The starting design is a 71-residue minibinder whose two helices lie against a RusA family crossover junction endodeoxyribonuclease from Bacteroidales.

Target sequence: MINFILNKRPLSYNSADPAKKKRYKAELVSSCQRKYKRKLKPYTSEHLYGLVYYFFRENLSLDADNLSKPVWDSLNGVLYGDDSQIITRSIIAIDLNQYDVNLIDFSGLDGETIVDIVNSVFTEKHTLYIECGLVNNNMWIFNLEENANRL

Starting binder sequence: SKKEYEKQIEKTKGAKEKLQKRLKEVRKLKKENPGSKRLKELEAEEKKVEAKIKAANLAFRILRRKKARAQ

Predicted structure:
């Protein structure tokens, strides 16, 4: 599994500005490479999931669907050969002015990532948490309203 | 591992102690009648340091719980 944090307002899919797309890609790739350095080993042909959490403290009107694609387009050729390998994609946008950060369960993360994400969500207006890994069949659940706690 | 959580707890404790010392210093400087621009800078720093202390407290709570369950 590969995960990292970027303190930046995400690019929307509706953005047509090629210069913004190029800068966004550079920042995503740089943030990932800073964490993993020369240890970053891209996936080759495996089926993958992609997970993005966007935490923010700003009065924004946003469409979460428009935030996911630019992340995975930017990491194409860096984390995987083809973004069609990502067969499960999740995007979660959380307004920290409306949702109490203390109710979010970070306990699934390693200790260093817990410290990093908790520090970021308390001090930054924008936190992107990005995770990519091998698909697990248990990720495919229905009736999330009732069954989310069973994970 | 249990040792990994202990390592992160100790790092966070050290960072929190430095932040608490800085917070006391900022609050002392605010009381010394700084100019308007300097006062705004000190208020911004105070808020940032307070936020980092809150983050450290939450991190402690999570890491201690994970350490206890790591047996």
């Amino acid at each position: 599994m590969i995960n990292f944090i970027l303190n930046k307002r995400p690019l929307s899919y509706n953005s047509a500005d090629p210069a913004k797309k190029k800068r966004y890609k550079a920042e995503l790739v740089s943030s990932c490479q800073r964490k993993y350095k020369r240890k970053l080993k891209p996936y080759t042909s495996e089926h993958l999931y992609g997970l993005v959490y966007y935490f923010f403290r700003e009065n924004l009107s946003l469409d979460a669907d428009n935030l996911s694609k630019p992340v995975w387009d930017s990491l194409n050729g860096v984390l995987y050969g083809d973004d069609s390998q990502i067969i499960t994609r999740s995007i979660i946008a959380i307004d920290l002015n409306q949702y109490d950060v203390n109710l979010i369960d970070f306990s699934g993360l390693d200790g260093e990532t817990i410290v990093d994400i908790v520090n970021s969500v308390f001090t930054e207006k924008h936190t992107l948490y990005i995770e990519c890994g091998l698909v697990n069949n248990n990720m495919w659940i229905f009736n999330l309203e009732e069954n989310a706690n069973r994970l | 591992s249990k040792k990994e959580y202990e390592k992160q707890i100790e790092k966070t404790k050290g960072a929190k102690e430095k932040l608490q010392k800085r917070l006391k210093e900022v609050r002392k400087l605010k009381k010394e009648n700084p100019g308007s621009k300097r006062l705004k800078e000190l208020e911004a720093e105070e808020k940032k340091v307070e936020a980092k202390i809150k983050a450290a407290n939450l991190a402690f709570r999570i890491l201690r719980r994970k350490k206890a369950r790591a047996q």

The binder's second helix makes most of the contacts. K52, K54, A55 and L58 cover the target's V118, N119, F122 and T123. Farther along, I62, L63 and K66 meet the target's F106, S107, G111 and I114, with K66 hydrogen-bonding to the S107 backbone. From the first helix, Y5 and Q8 rest near the target's G111. Throughout, residues numbered above 100 belong to the target and the others to the binder.

All structures and outcomes here are computed, and none has been measured in the laboratory. Each round mutates the best design so far, called the template, and is compared with it.

## Round 1: A51V+K66Y

A51V+K66Y is predicted to leave affinity about where it was. A51 only grazes the target's F122 and T123, whereas valine packs against F122. Y66 keeps the lysine's contacts with S107 and I114, adds packing on F106, and moves its backbone hydrogen bond from S107 to F106. Elsewhere Q8 reaches V115, but K52 leaves T123 and A55 leaves V118 and N119. Gains and losses may cancel, and the starting design remains the template.

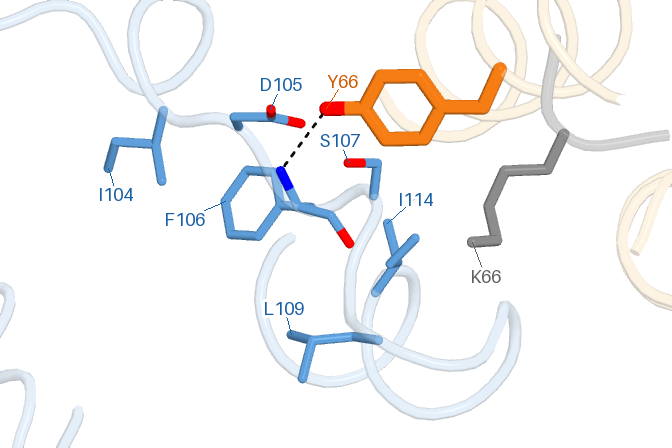
K66Y beside the target's F106, S107 and I114, with the old side chain in gray, the new one in orange and target residues in blue. Dashes in these pictures mark polar contacts in a single prediction; the description keeps to bonds found in a majority of the models.

## Round 2: K7Y+K21V+A59I

Taken together, K7Y+K21V+A59I appears in the model to favor binding strongly. A59 scarcely reaches the target's V115 and V118, while isoleucine packs against both. Q8 also gains V115, and L63 shifts from G111 to I114. Positions 7 and 21 make no steady target contact before or after. Filling a hydrophobic gap beside the valines is the likeliest explanation, although A59I is not tested alone. All three mutations enter the template.

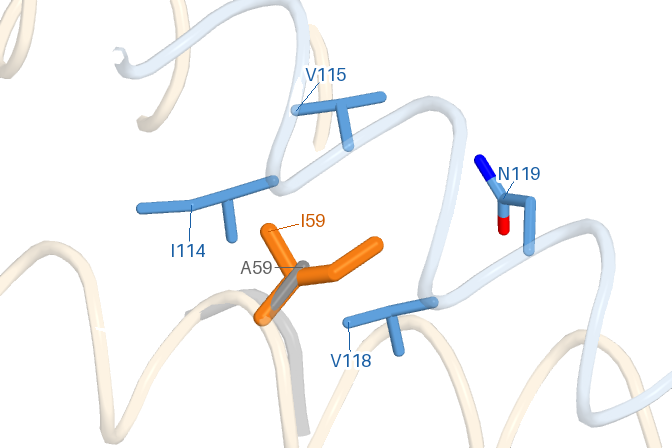
A59I with the target's I114, V115, V118 and N119.

## Round 3: Q8Y

Q8Y is expected to make the binder more potent than the template. Glutamine packs on the target's G111 and V115; tyrosine keeps both and adds E112, while Y5 loses its contact with G111. Because glycine has no side chain, it leaves an exposed stretch of helix that a broad aromatic ring can plausibly cover well. Q8Y is carried forward.

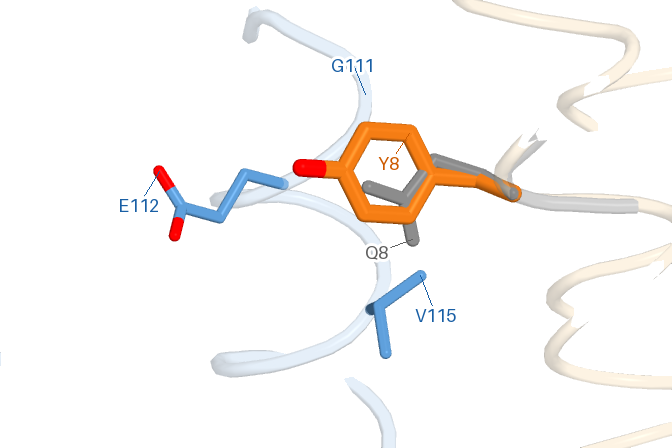
Q8Y with the target's G111, E112 and V115.

## Round 4: I59S+I62L+L63I

As far as predicted binding goes, I59S+I62L+L63I is highly detrimental. The small, polar S59 only brushes the valines that isoleucine covered. L62 holds the target's F106 and I114 but loses S107, and I63 still meets I114. Y8 loses V115, and E4 loses a hydrogen bond to the G111 backbone.

A new salt bridge from R65 to D105 and a hydrogen bond from K66 to the L109 backbone do not compensate. Reopening the gap at 59 probably contributes, consistent with round 2. The template is unchanged.

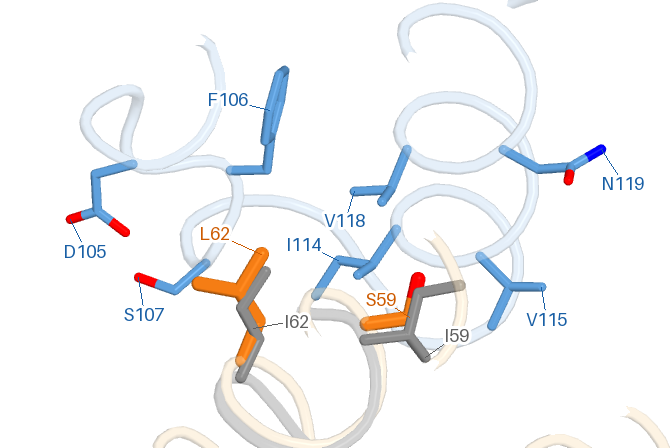
I62L and I59S with the target's F106, S107, I114, V115 and V118.

## Round 5: Y8R+K52I

Y8R+K52I yields a binder predicted to grip the target far less firmly. In the template, Y8 lies over the target's G111, E112 and V115, and K52 rests on T123. The variant has no reliable bound arrangement, so its contacts cannot be read. Arginine might seem a good partner for the acidic E112, but it replaces a ring that packed well. Either mutation could be responsible, and neither is kept.

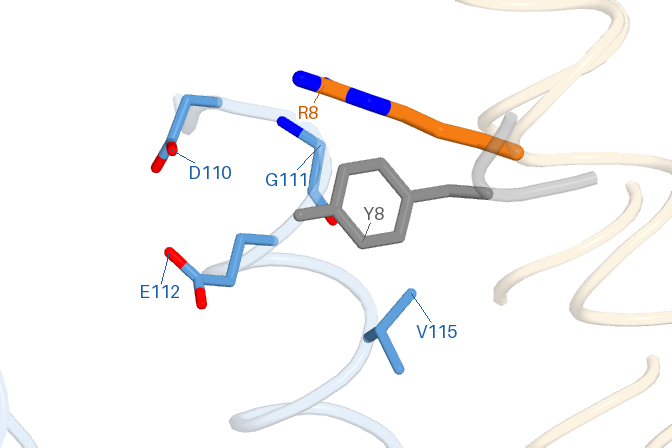
Y8R, laid onto the template's pose, with the target's D110, G111, E112 and V115.

## Round 6: E4M

Under E4M, predicted affinity goes down. E4 sits near the target's D110, a like charge, but also hydrogen-bonds to the G111 backbone. Methionine removes the repulsion and the bond together, and finds no steady contact of its own. The polar contact seems to be worth more than the repulsion costs, and E4 stays.

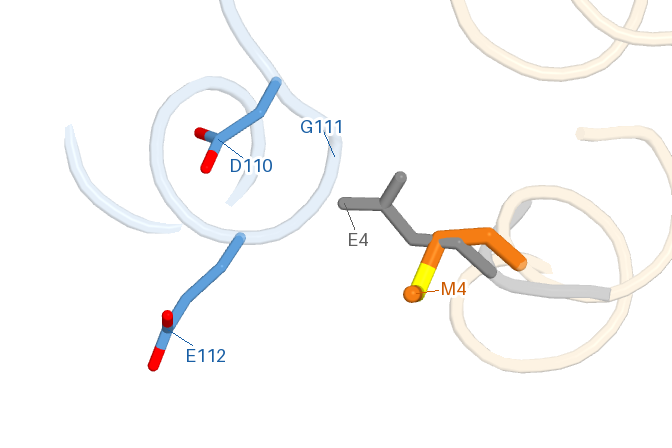
E4M with the target's D110, G111 and E112.

## Round 7: E4M+Y8R+L58Q

The prediction for E4M+Y8R+L58Q is a large loss of affinity. The mutations remove E4's hydrogen bond and Y8's ring, and put a polar amide where leucine packed on the target's V118 and F122. The variant cannot be placed on the target with confidence. E4M is already unfavorable alone, and the other two may deepen the loss by weakening both ends of the interface. The template stands.

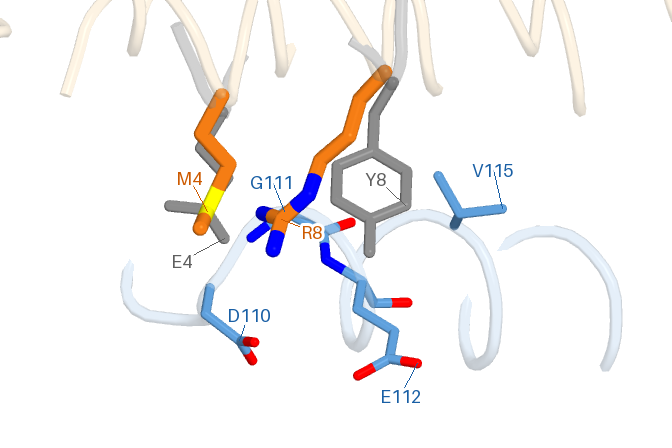
Y8R and E4M, laid onto the template's pose, with the target's D110, G111, E112 and V115.

## Round 8: L58E

Taken on its own, L58E appears in the model to disfavor binding strongly. Glutamate still lies against the target's V118 and F122, as leucine did, while R61 loses a hydrogen bond to the N102 backbone. The likely problem is chemical: a carboxylate pressed against nonpolar side chains gives up water without gaining a partner. Touching the same residues does not make two side chains equivalent. The mutation is dropped.

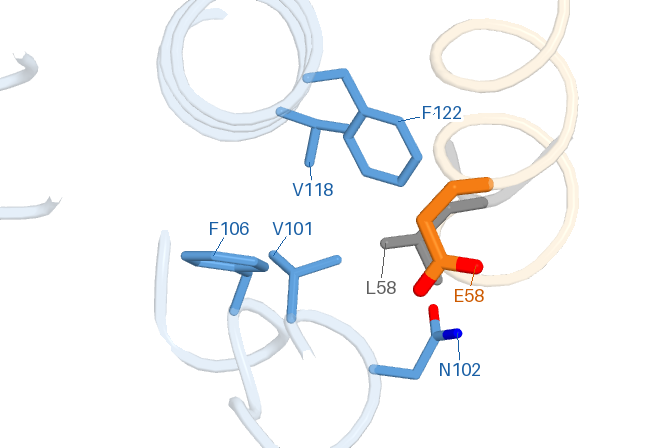
L58E with the target's N102, F106, V118 and F122.

## Round 9: L29M+L58M

L29M+L58M is predicted to render the binder more potent. M58 keeps leucine's contacts with the target's V118 and F122 and extends to N102 and F106. Its longer, flexible, nonpolar chain seems able to reach farther across this patch. Position 29 has no steady target contact in either form, so L58M is the more likely cause, though it is not isolated.

The R61 hydrogen bond disappears here too, suggesting that its loss was not the main trouble with L58E. Both mutations join the template.

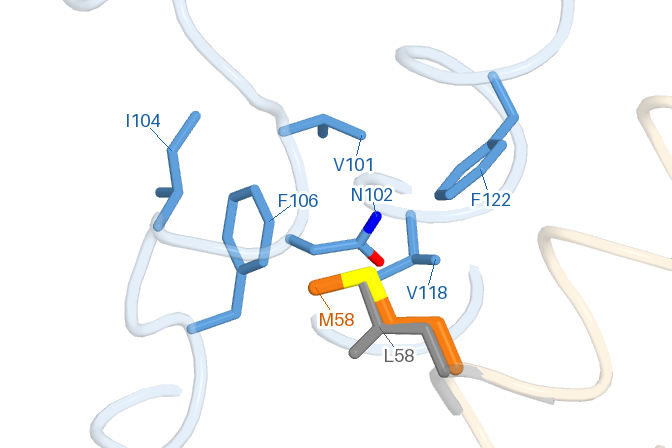
L58M with the target's N102, F106, V118 and F122.

## Round 10: K52A+K54R

For computed binding, K52A+K54R is detrimental. Lysine's long chain packs on the target's T123, which A52 hardly reaches. R54 contacts F122 just as K54 did. Lost packing at 52 is the visible change, but a cost from the arginine cannot be excluded. Both lysines are retained.

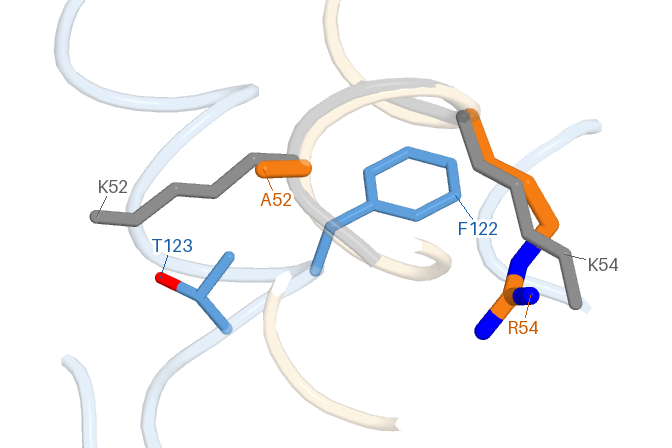
K54R and K52A with the target's F122 and T123.

## Round 11: K48Y+K67V

K48Y+K67V yields a binder expected to grip the target about as firmly as the template does. Neither lysine has a steady target contact. Y48 gains packing on T123, V67 stays clear of the target, and K66 loses its packing on S107. The added contact at the rim may be worth little, or may be offset by that loss. Neither mutation is adopted.

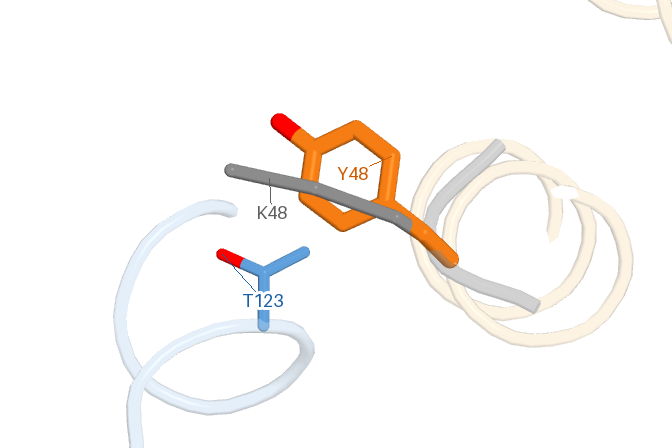
K48Y with the target's T123.

## Round 12: N33G+A51G+K54R

Under N33G+A51G+K54R, modelled affinity falls. Position 33 lies in a binder loop and makes no steady target contact in either form. G51, like alanine, only grazes the target's F122 and T123, and R54 keeps its contact with F122. The contacts do not explain the decline, although glycine at 51 could loosen the binding helix. The template is kept.

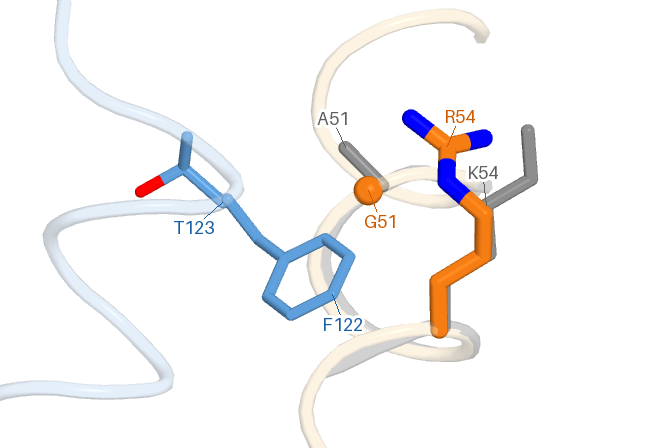
A51G and K54R with the target's F122 and T123.

## Round 13: A55L+L63M+K66I

A55L+L63M+K66I signals a large predicted loss of affinity. L55 meets the same target residues as alanine, V118, N119 and F122, and M63 adds G111 to its contact with I114. I66 packs on F106 and S107 but gives up I114 and the backbone hydrogen bond.

The rest of the interface shifts. E4 and Y5 make new contacts around the target's L109 to G111, while K52 loses T123, M58 loses F106 and I62 loses S107. Leucine may be too large for a site that alanine already fills, though the change at 66 could matter as much. All three mutations are discarded.

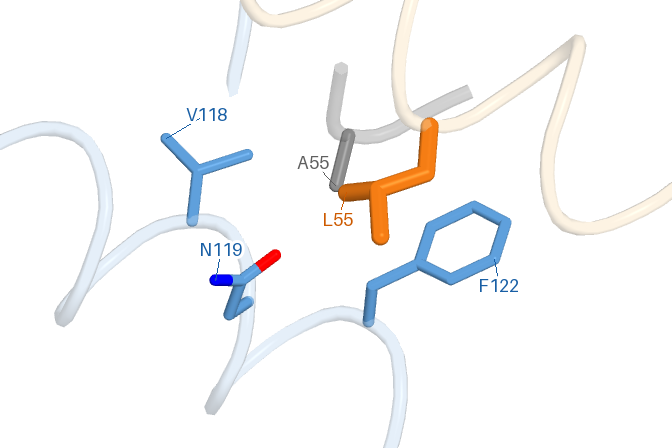
A55L with the target's V118, N119 and F122.

## Round 14: A51K+K66R

Taken together, A51K+K66R appears strongly unfavorable to modelled binding. K51 just brushes the target's F122 and no longer approaches T123. R66 keeps the hydrogen bond to the S107 backbone and adds one to L109, but leaves I114. Contact with I114 survives with tyrosine in round 1 and is lost with both isoleucine and arginine, so it may matter more than extra hydrogen bonding. None of these changes at 66 is tested alone, however. The template is unchanged.

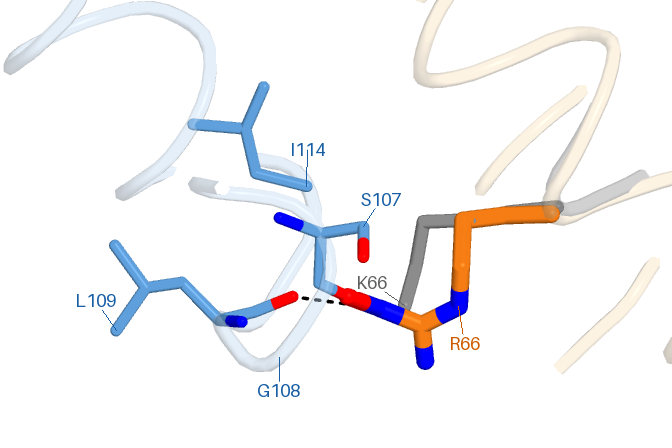
K66R with the target's S107, G108, L109 and I114.

## Round 15: A51G

A51G is predicted to leave the binder less potent. Both alanine and glycine make only glancing contact with the target's F122 and T123, so the contacts offer little explanation. Glycine favors helices much less than alanine does and may destabilize this one. The mutation could also account for the decline in round 12, and A51 stays.

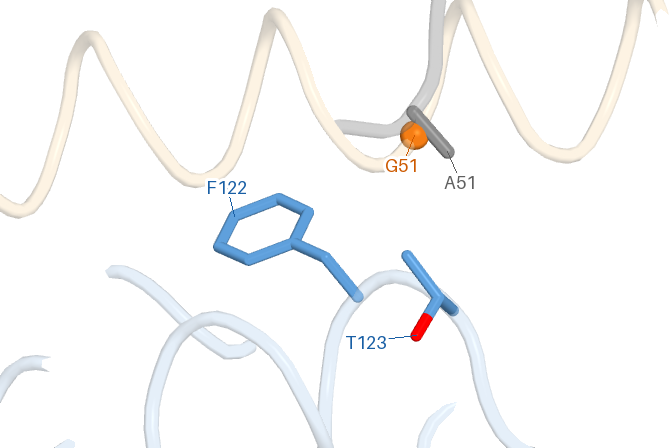
A51G with the target's F122 and T123.

## Round 16: Y8K+T12F+M58V

Y8K+T12F+M58V is highly detrimental to predicted binding. It removes the ring over the target's G111, E112 and V115, adds bulk where T12 skimmed V115, and shortens the side chain spanning N102, F106, V118 and F122. No dependable bound structure emerges, so the mutations' shares are unknown. As in rounds 5 and 7, a basic residue at position 8 accompanies that result. The template stands.

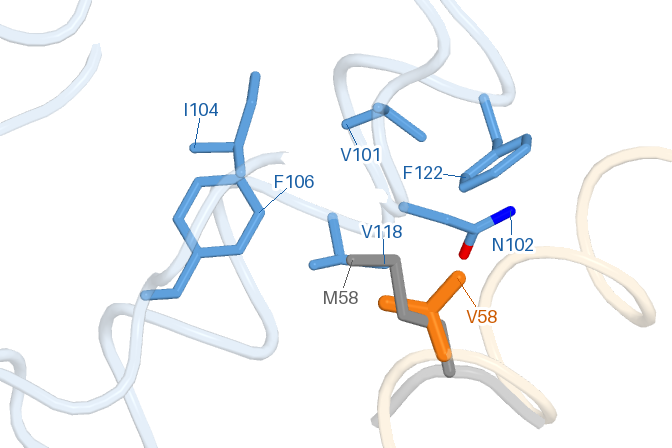
M58V with the target's N102, F106, V118 and F122.

## What the target wants

The best design is the template from round 9, carrying K7Y+Q8Y+K21V+L29M+L58M+A59I. It is predicted to bind far better than the starting design, with a confidently modelled interface.

Final binder sequence: SKKEYEYYIEKTKGAKEKLQVRLKEVRKMKKENPGSKRLKELEAEEKKVEAKIKAANMIFRILRRKKARAQ

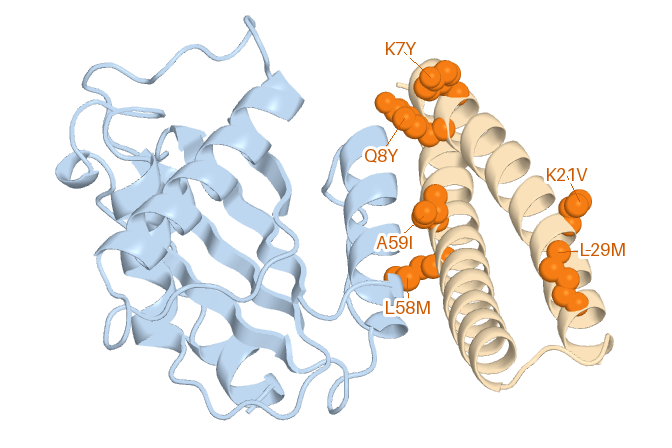
The final complex, with the target in pale blue, the binder in pale orange and side chains that differ from the start as orange spheres.

The predictions favor nonpolar coverage of the target's F106, I114, V115, V118 and F122. The binder supplies it with a long, flexible methionine at 58 and an isoleucine at 59, supported by I62 and L63. An aromatic ring at 8 suits the surface around G111, and its benefit is shown by a single mutation. Alanine appears sufficient at 55 and is preferable to glycine at 51.

At the edges, the predictions favor keeping E4 despite the nearby D110, although its hydrogen bond is not evident in the final model. More tentatively, they favor lysines at 52 and 54 against T123 and F122, and a side chain at 66 that both hydrogen-bonds to the target's loop backbone and packs on I114.

The clearest things to avoid are a negative charge at 58 and glycine at 51. Basic residues at 8, serine at 59 and extra bulk at 55 are also suspect, though they appear only alongside other mutations. Added polar contacts do not rescue predicted binding in variants that give up hydrophobic packing.